Swapping residues in a nanobody against a bacterial bleomycin resistance protein

Target, bleomycin resistance protein: MPTLKAAIPILPTDDMDKALAFYTERLGFTEKFRDNEKAPKYVGIERDGIELHLVEVTPAKTAKLVASQTMCRFPVDDVDALYKEFNKHKDVIHPNGKLATKPWGTREFGVLDPAGVCLTFFVLS

Starting nanobody, numbered sequentially: DVQLQASGGGSVQAGGSLRLSCVASQNIDDFYLLGWYRQVPGSQRERVALIGSKRIHYAGSVEGRFTISRDNAKNSIYLQMNNLKPEDSAVYYCRALRNGDYWGQGTQVTVSS

Predicted starting complex, target first:
């Protein structure tokens, strides 16, 4: 029987240098591939077997609009440990997304990437 | 607020060398992107060299000729430019990124044949 293996979100950016630096330097992703060595417009990144793609969108206003309406939720093994890792840098955790246990049954925290994509990391509690 | 002051530009004949400097008004230890870009009039700024905590990236056109480095004690990044070519002529800008996106004022590099 055929099975689906994964879904790979494609996230917009107006500045690939900024996006790549953020995901690799702050969120611990590694670059998997790029479409063009000199001026990449499409890049694959991976962490812990979770693959994401980044796509350059122009103009910058369009990229930010799409990003502001884009949300990804990541179930994780240990949300407290991941929060501690990301909180080593002041510019990662969203001020309104600090780690908390929510009344609807999750323990979670939130990150905005440089384009405005909302990333939520959680466990069911 | 972070101020970046770029310097070290000038005129040089092809094959020559220049060293650009960029001094930040604050500690640079916790920036996730530091680098150099360049721009000729009428064109978009282009990436020249980026330095992160783990990796250095160069544009293909400058790889092997240019070297980016940092001195955290002096809050500075540098671009050593060797074997300069006329096509390297541009205004060079340093960039630093943290919770803000900061650019230096630029320094002109002119390479004559």
């Amino acid at each position: 029987m055929p099975t689906l293996k994964a879904a790979i979100p494609i996230l917009p950016t107006d500045d690939m240098d900024k996006a790549l630096a953020f995901y690799t330097e702050r969120l611990g992703f590694t670059e998997k591939f790029r479409d063009n060595e000199k001026a990449p417009k499409y890049v694959g990144i991976e962490r812990d077997g979770i693959e994401l793609h980044l796509v350059e969108v122009t103009p910058a206003k369009t990229a930010k609009l799409v990003a502001s309406q884009t949300m990804c939720r990541f179930p994780v093994d240990d949300v407290d440990a991941l929060y501690k890792e990301f909180n080593k840098h002041k510019d990662v955790i969203h001020p309104n997304g600090k780690l908390a246990t929510k009344p609807w049954g999750t323990r979670e925290f939130g990150v905005l990437d440089p384009a405005g994509v909302c990333l939520t990391f959680f466990v069911l509690s | 607020d972070v101020q970046l002051q770029a310097s070290g530009g000038g005129s040089v004949q092809a094959g020559g060398s220049l060293r650009l400097s960029c001094v930040a008004s604050q500690n640079i230890d916790d920036f996730y992107l530091l680098g150099w870009y360049r721009q000729v009039p009428g064109s978009q700024r282009e990436r020249v060299a980026l330095i992160g905590s783990k990796r250095i990236h160069y544009a293909g056109s400058v790889e092997g000729r240019f070297t980016i480095s940092r001195d955290n004690a002096k809050n500075s990044i540098y671009l050593q430019m060797n074997n300069l070519k006329p096509e390297d002529s541009a205004v060079y800008y340093c960039r630093a990124l943290r919770n803000g996106d900061y650019w230096g004022q630029g320094t002109q590099v002119t390479v004559s044949s």

All structures and binding effects here are predicted by computer rather than measured in a laboratory.

What do the binder swaps Y32->F/H57->Q/R98->G do to the starting design, our first incumbent? Y32 in CDR1 rests against target A21, F22, E25 and R26; H57 in CDR2 has no lasting contact; R98 in CDR3 grazes target D91.

Prediction: Affinity is lower. F32 trades target E25 for K18, and binder D30 loses its bonds to target R26 and H89. No single swap can be blamed.

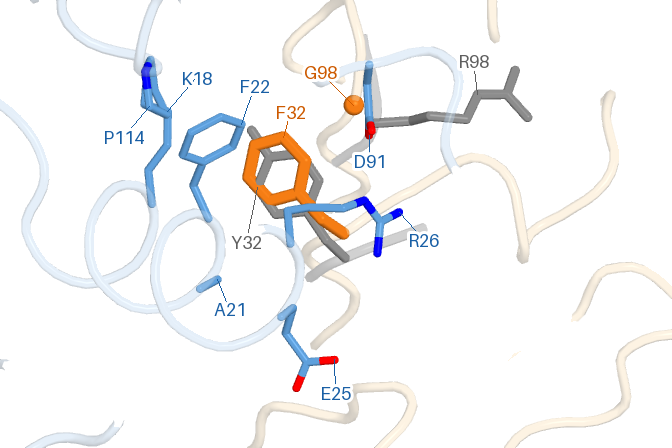
Y32->F/R98->G near target A21, R26 and D91, with old side chains gray, new ones orange and target residues blue. In every panel, a dashed line is a polar contact in that particular model; only those that persist from model to model count as bonds in the text.

What about N99->T alone, in CDR3, where asparagine only brushes target D91?

Prediction: The variant has lower predicted affinity. Threonine brushes D91 too, so the contacts offer no explanation.

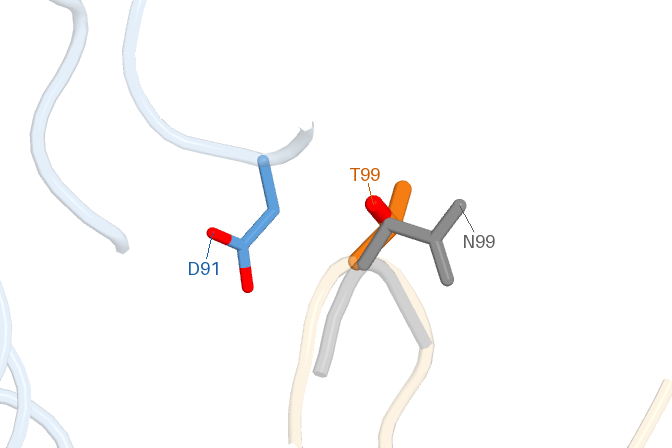
N99->T beside target D91.

What if Y32->F/R98->G, at the target's A21–R26 patch and D91 respectively, comes without the swap at 57?

Prediction: Affinity is much lower. Binder D30 again loses its bonds. The first variant's milder drop suggests that Q57 helped there, despite making no lasting contact.

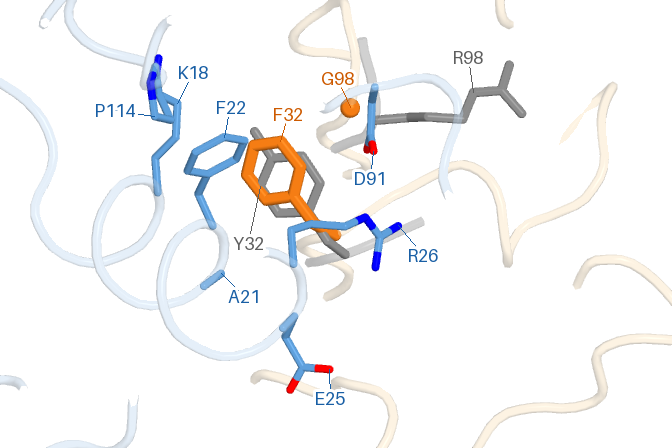
Y32->F/R98->G near target F22, R26 and D91.

How does Y32->E fare, putting an acid in place of the ring against target A21, F22, E25 and R26?

Prediction: Affinity falls. Glutamate keeps only R26, probably because it cannot cover the nonpolar A21 and F22 and sits poorly near acidic E25.

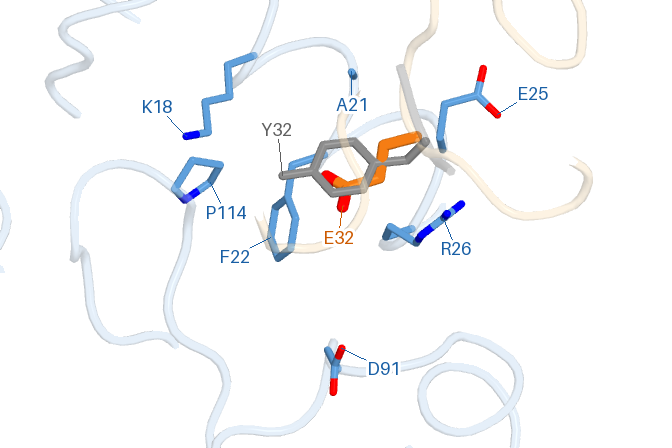
Y32->E near target A21, F22, E25 and R26.

What does N99->H do where the asparagine skims target D91?

Prediction: Affinity ends up lower. Histidine lies more fully against D91, so added contact alone does not appear to pay.

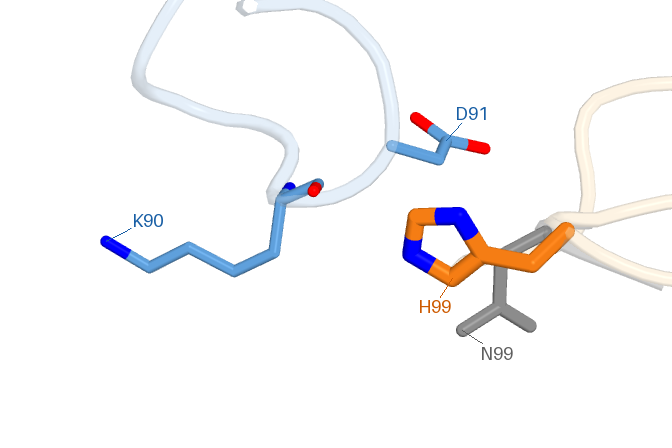
N99->H near target K90 and D91.

And Y32->F/G52->T/L97->V? Y32 covers the target's A21–R26 patch, G52 in CDR2 grazes target E25, and L97 in CDR3 leans on target K18.

Prediction: Affinity is higher, and this variant becomes the incumbent. F32 keeps the tyrosine's partners and adds K18, which V97 also touches. T52 hydrogen-bonds to E25, and binder K54 settles against it. The firmer hold on E25 is a plausible cause, though no swap is isolated.

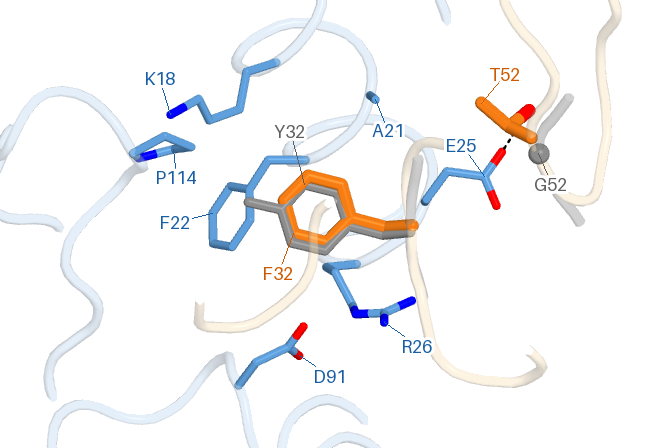
Y32->F/G52->T near target K18, F22 and E25.

What follows from F32->W/T52->V/D101->G? F32 spans the target's K18–R26 patch, T52 bonds to target E25, and D101 in CDR3 forms a salt bridge with target K18.

Prediction: Affinity is far lower, with no reliable binding position. Two polar interactions are removed and the larger ring may crowd the helix; any of these could contribute.

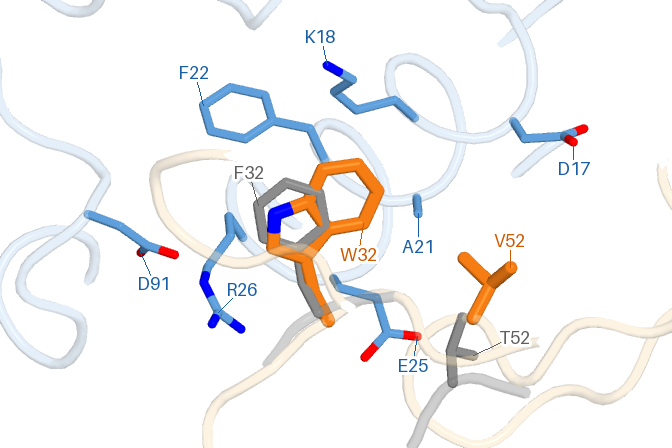
F32->W/T52->V laid onto the incumbent's pose, near target K18, A21 and E25.

How does CDR1 take D30->S/F32->P/L33->Y? D30 bonds to target R26 and H89, F32 covers the K18–R26 patch, and L33 touches target D17 and A21.

Prediction: Affinity drops sharply, and the binder cannot be placed with confidence. Proline may distort the loop, and tyrosine may be too bulky.

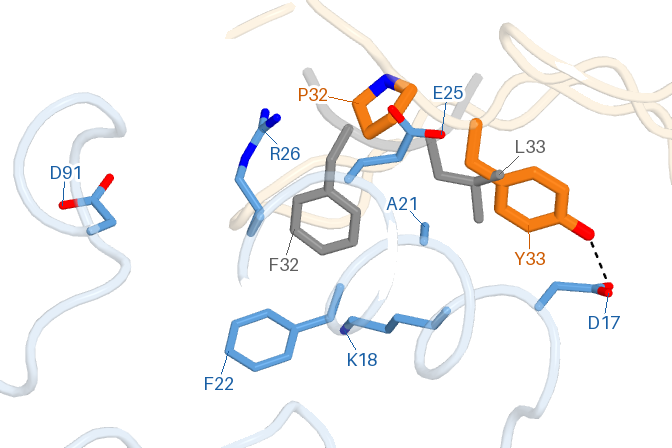
F32->P/L33->Y near target D17, A21 and F22.

What about D30->T alone? The aspartate holds target R26 by a salt bridge and a backbone hydrogen bond, and also bonds to target H89.

Prediction: Affinity is about the same, so the incumbent stays. Only the backbone bond survives, while binder R98 leans further onto target D91. The acidic side chain seems dispensable.

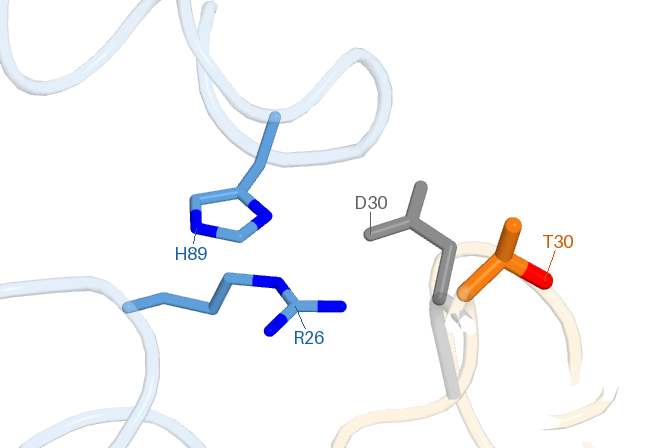
D30->T near target R26 and H89.

Where does F32->T/R98->K lead? F32 touches target K18, A21, F22, E25 and R26, while R98 brushes target D91.

Prediction: The result is much lower affinity. T32 reaches only A21 and R26, and K98 still just brushes D91. Losing the ring's broad coverage is the likelier cause.

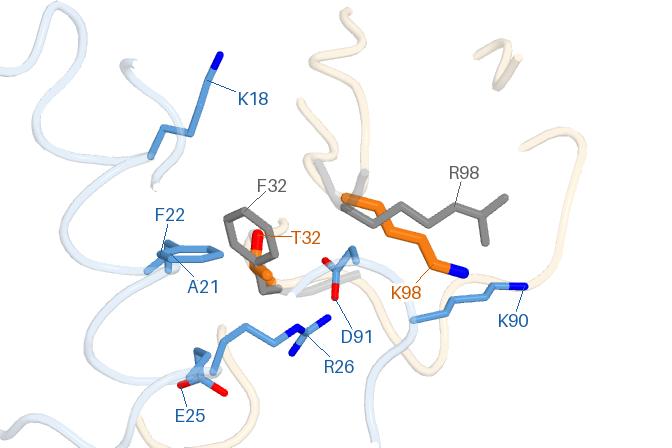
F32->T/R98->K near target A21, R26 and D91.

What does R98->P do at that same light contact with target D91?

Prediction: Affinity is far lower, although the contact is unchanged. Proline restricts the backbone and may bend CDR3 unfavorably.

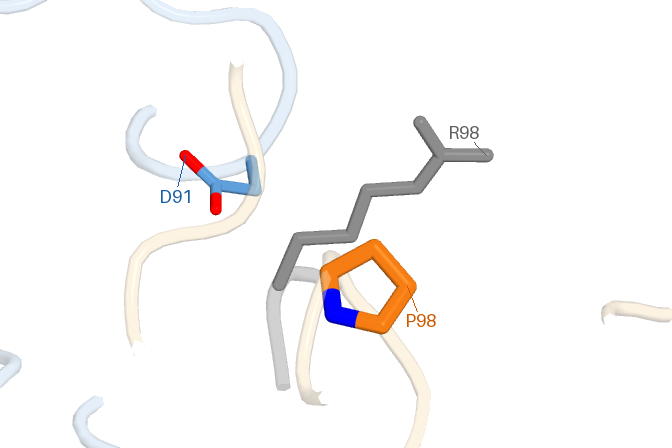
R98->P beside target D91.

And R98->G/D101->G? R98 grazes target D91, and D101 pairs with target K18 while lying near acidic D15.

Prediction: Affinity falls steeply. G101 has no lasting contact, and binder D30 loses its bonds. The missing salt bridge and a looser loop may both matter.

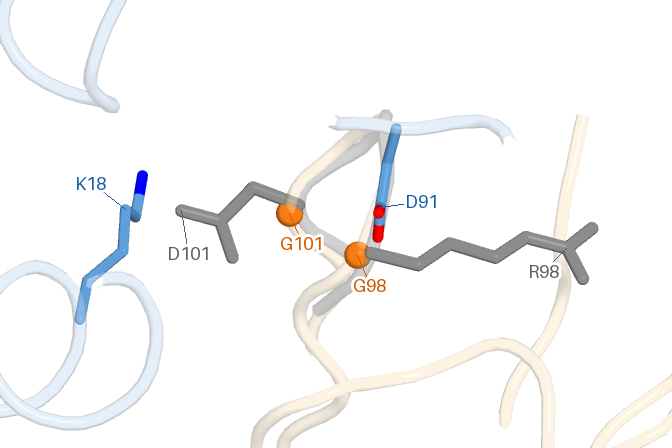
R98->G/D101->G near target K18 and D91.

What happens with R55->S/D101->V? R55 in CDR2 pairs with target E31 but sits near positively charged R34; D101 pairs with target K18.

Prediction: Affinity is much lower, and no dependable complex emerges. Neither new residue can form a salt bridge. Every variant replacing D101 has fared poorly, though each carries other swaps.

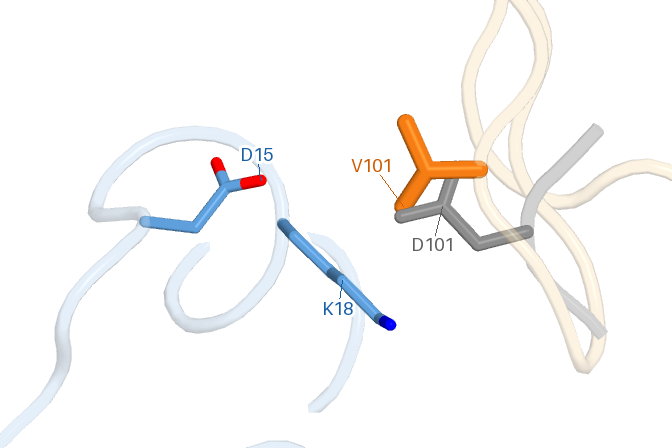
D101->V near target D15 and K18.

How does H57->Q fare alone? In this incumbent, the histidine hydrogen-bonds to the backbone of target E37.

Prediction: Affinity is higher, making this the new incumbent. Q57 keeps that bond and adds others to target R34 and the K38 backbone. Its flexible amide both donates and accepts hydrogen bonds, which probably suits this polar site.

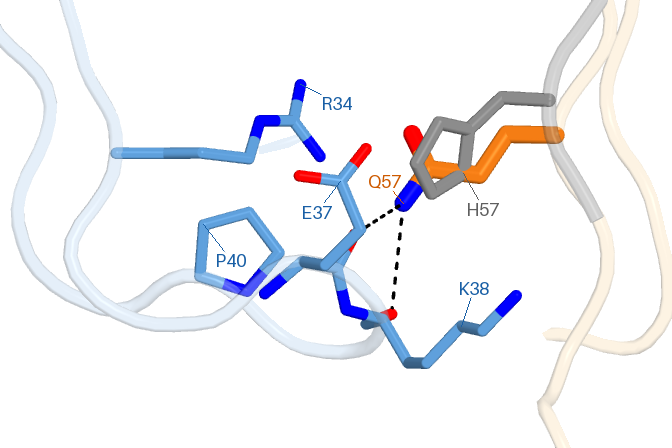
H57->Q near target R34, E37 and K38.

What of D30->L/L33->Q/S53->R? D30 now holds only its backbone bond to target R26, L33 touches target D17 and A21, and S53 in CDR2 bonds twice to target E25.

Prediction: Affinity is far lower, with the binder's position uncertain. Arginine could complement E25 in charge but may not fit where serine does, and glutamine may suit A21 poorly.

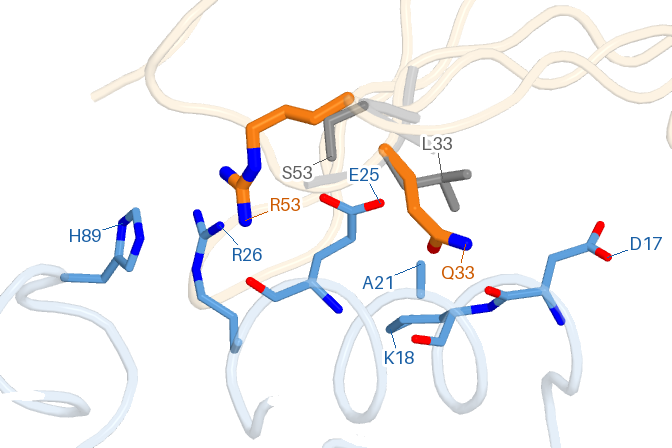
L33->Q/S53->R laid onto the incumbent's pose, near target D17, A21 and E25.

What does R55->W/R98->G bring? R55 forms salt bridges with target E31 and E37, close to R34; R98 skims target R26 and D91.

Prediction: Affinity is higher, and both swaps enter the incumbent. W55 lies against target L20 and A21 and hydrogen-bonds to T24, while G98 still just grazes D91. Covering nonpolar surface and escaping repulsion from R34 may outweigh the lost salt bridges. Earlier G98 variants all fared worse, which points toward tryptophan without proving it.

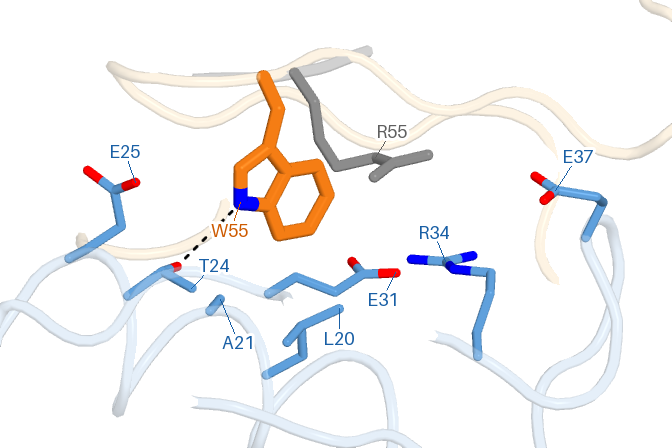
R55->W near target L20, A21, T24 and R34.

What does D30->Q do to the residue whose backbone bonds to target R26?

Prediction: Affinity is essentially unchanged, and the incumbent keeps D30. Glutamine makes the same bond, which needs no particular side chain.

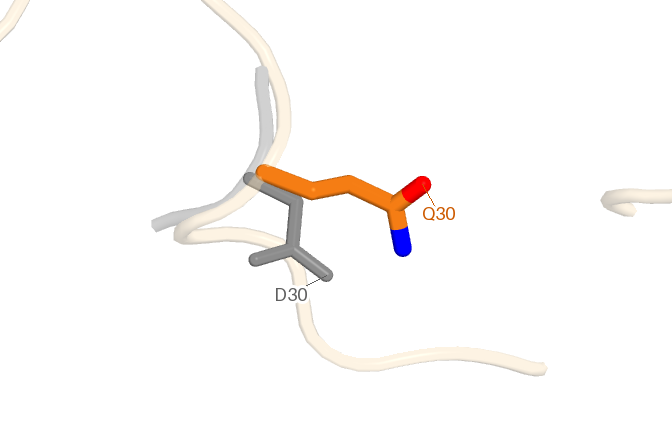
D30->Q, with no target residue close enough to be drawn.

How does F32->N/W55->Q/G98->S fare? F32 covers the target's K18–R26 patch and reaches D91, W55 touches target L20, A21 and T24, and G98 grazes D91.

Prediction: Affinity is much lower. N32 retains only A21, E25 and R26, and Q55 has no lasting contact, although S98 rests on D91. The amides probably cannot replace the rings' nonpolar surface.

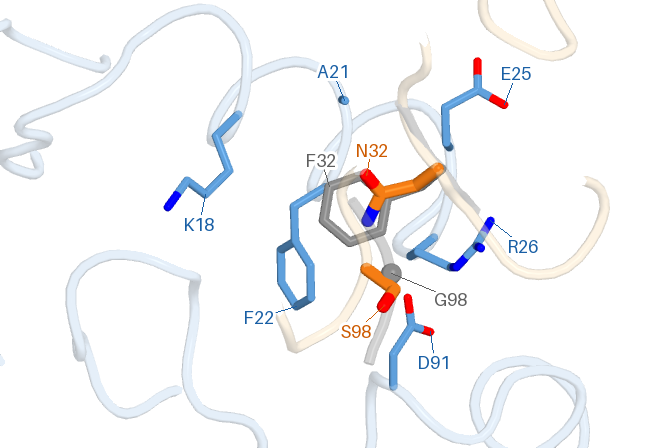
F32->N/G98->S near target A21, E25, R26 and D91.

The best design overall carries Y32->F/G52->T/R55->W/H57->Q/L97->V/R98->G. Its predicted affinity is far higher than the start's, and its interface is modelled with confidence.

Final nanobody: DVQLQASGGGSVQAGGSLRLSCVASQNIDDFFLLGWYRQVPGSQRERVALITSKWIQYAGSVEGRFTISRDNAKNSIYLQMNNLKPEDSAVYYCRAVGNGDYWGQGTQVTVSS

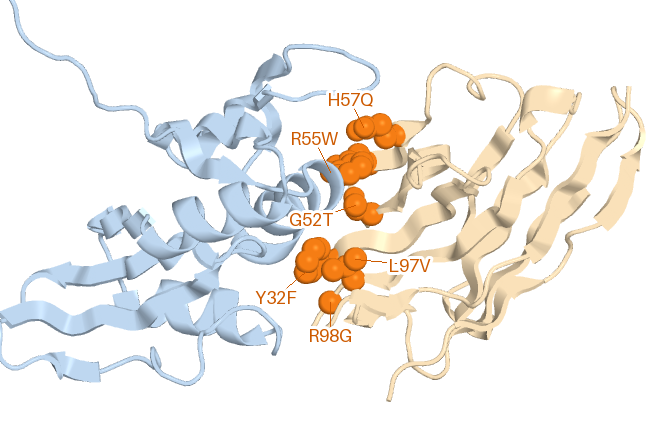
The final complex, target pale blue and binder pale orange, with side chains that differ from the start as orange spheres.

What does this target want? The predictions favor aromatic cover of its helical surface: binder F32 over target A21 and F22, and W55 over L20 and A21. They favor small hydrogen-bonding side chains at binder 52 and 53 for target E25, and glutamine at 57 for target R34. Binder L33, L50 and V97 supply further packing. The charge pairs persist too: binder R47 with target D17, R95 with D15, and D101 with K18, though none is tested alone. Binder 30 works through its backbone and tolerates threonine or glutamine.

The predictions argue against polar replacements for the ring at binder 32, proline at 98, and threonine or histidine at 99. On less direct evidence, they also discourage removing D101, replacing L33 or putting a bulky residue at 53.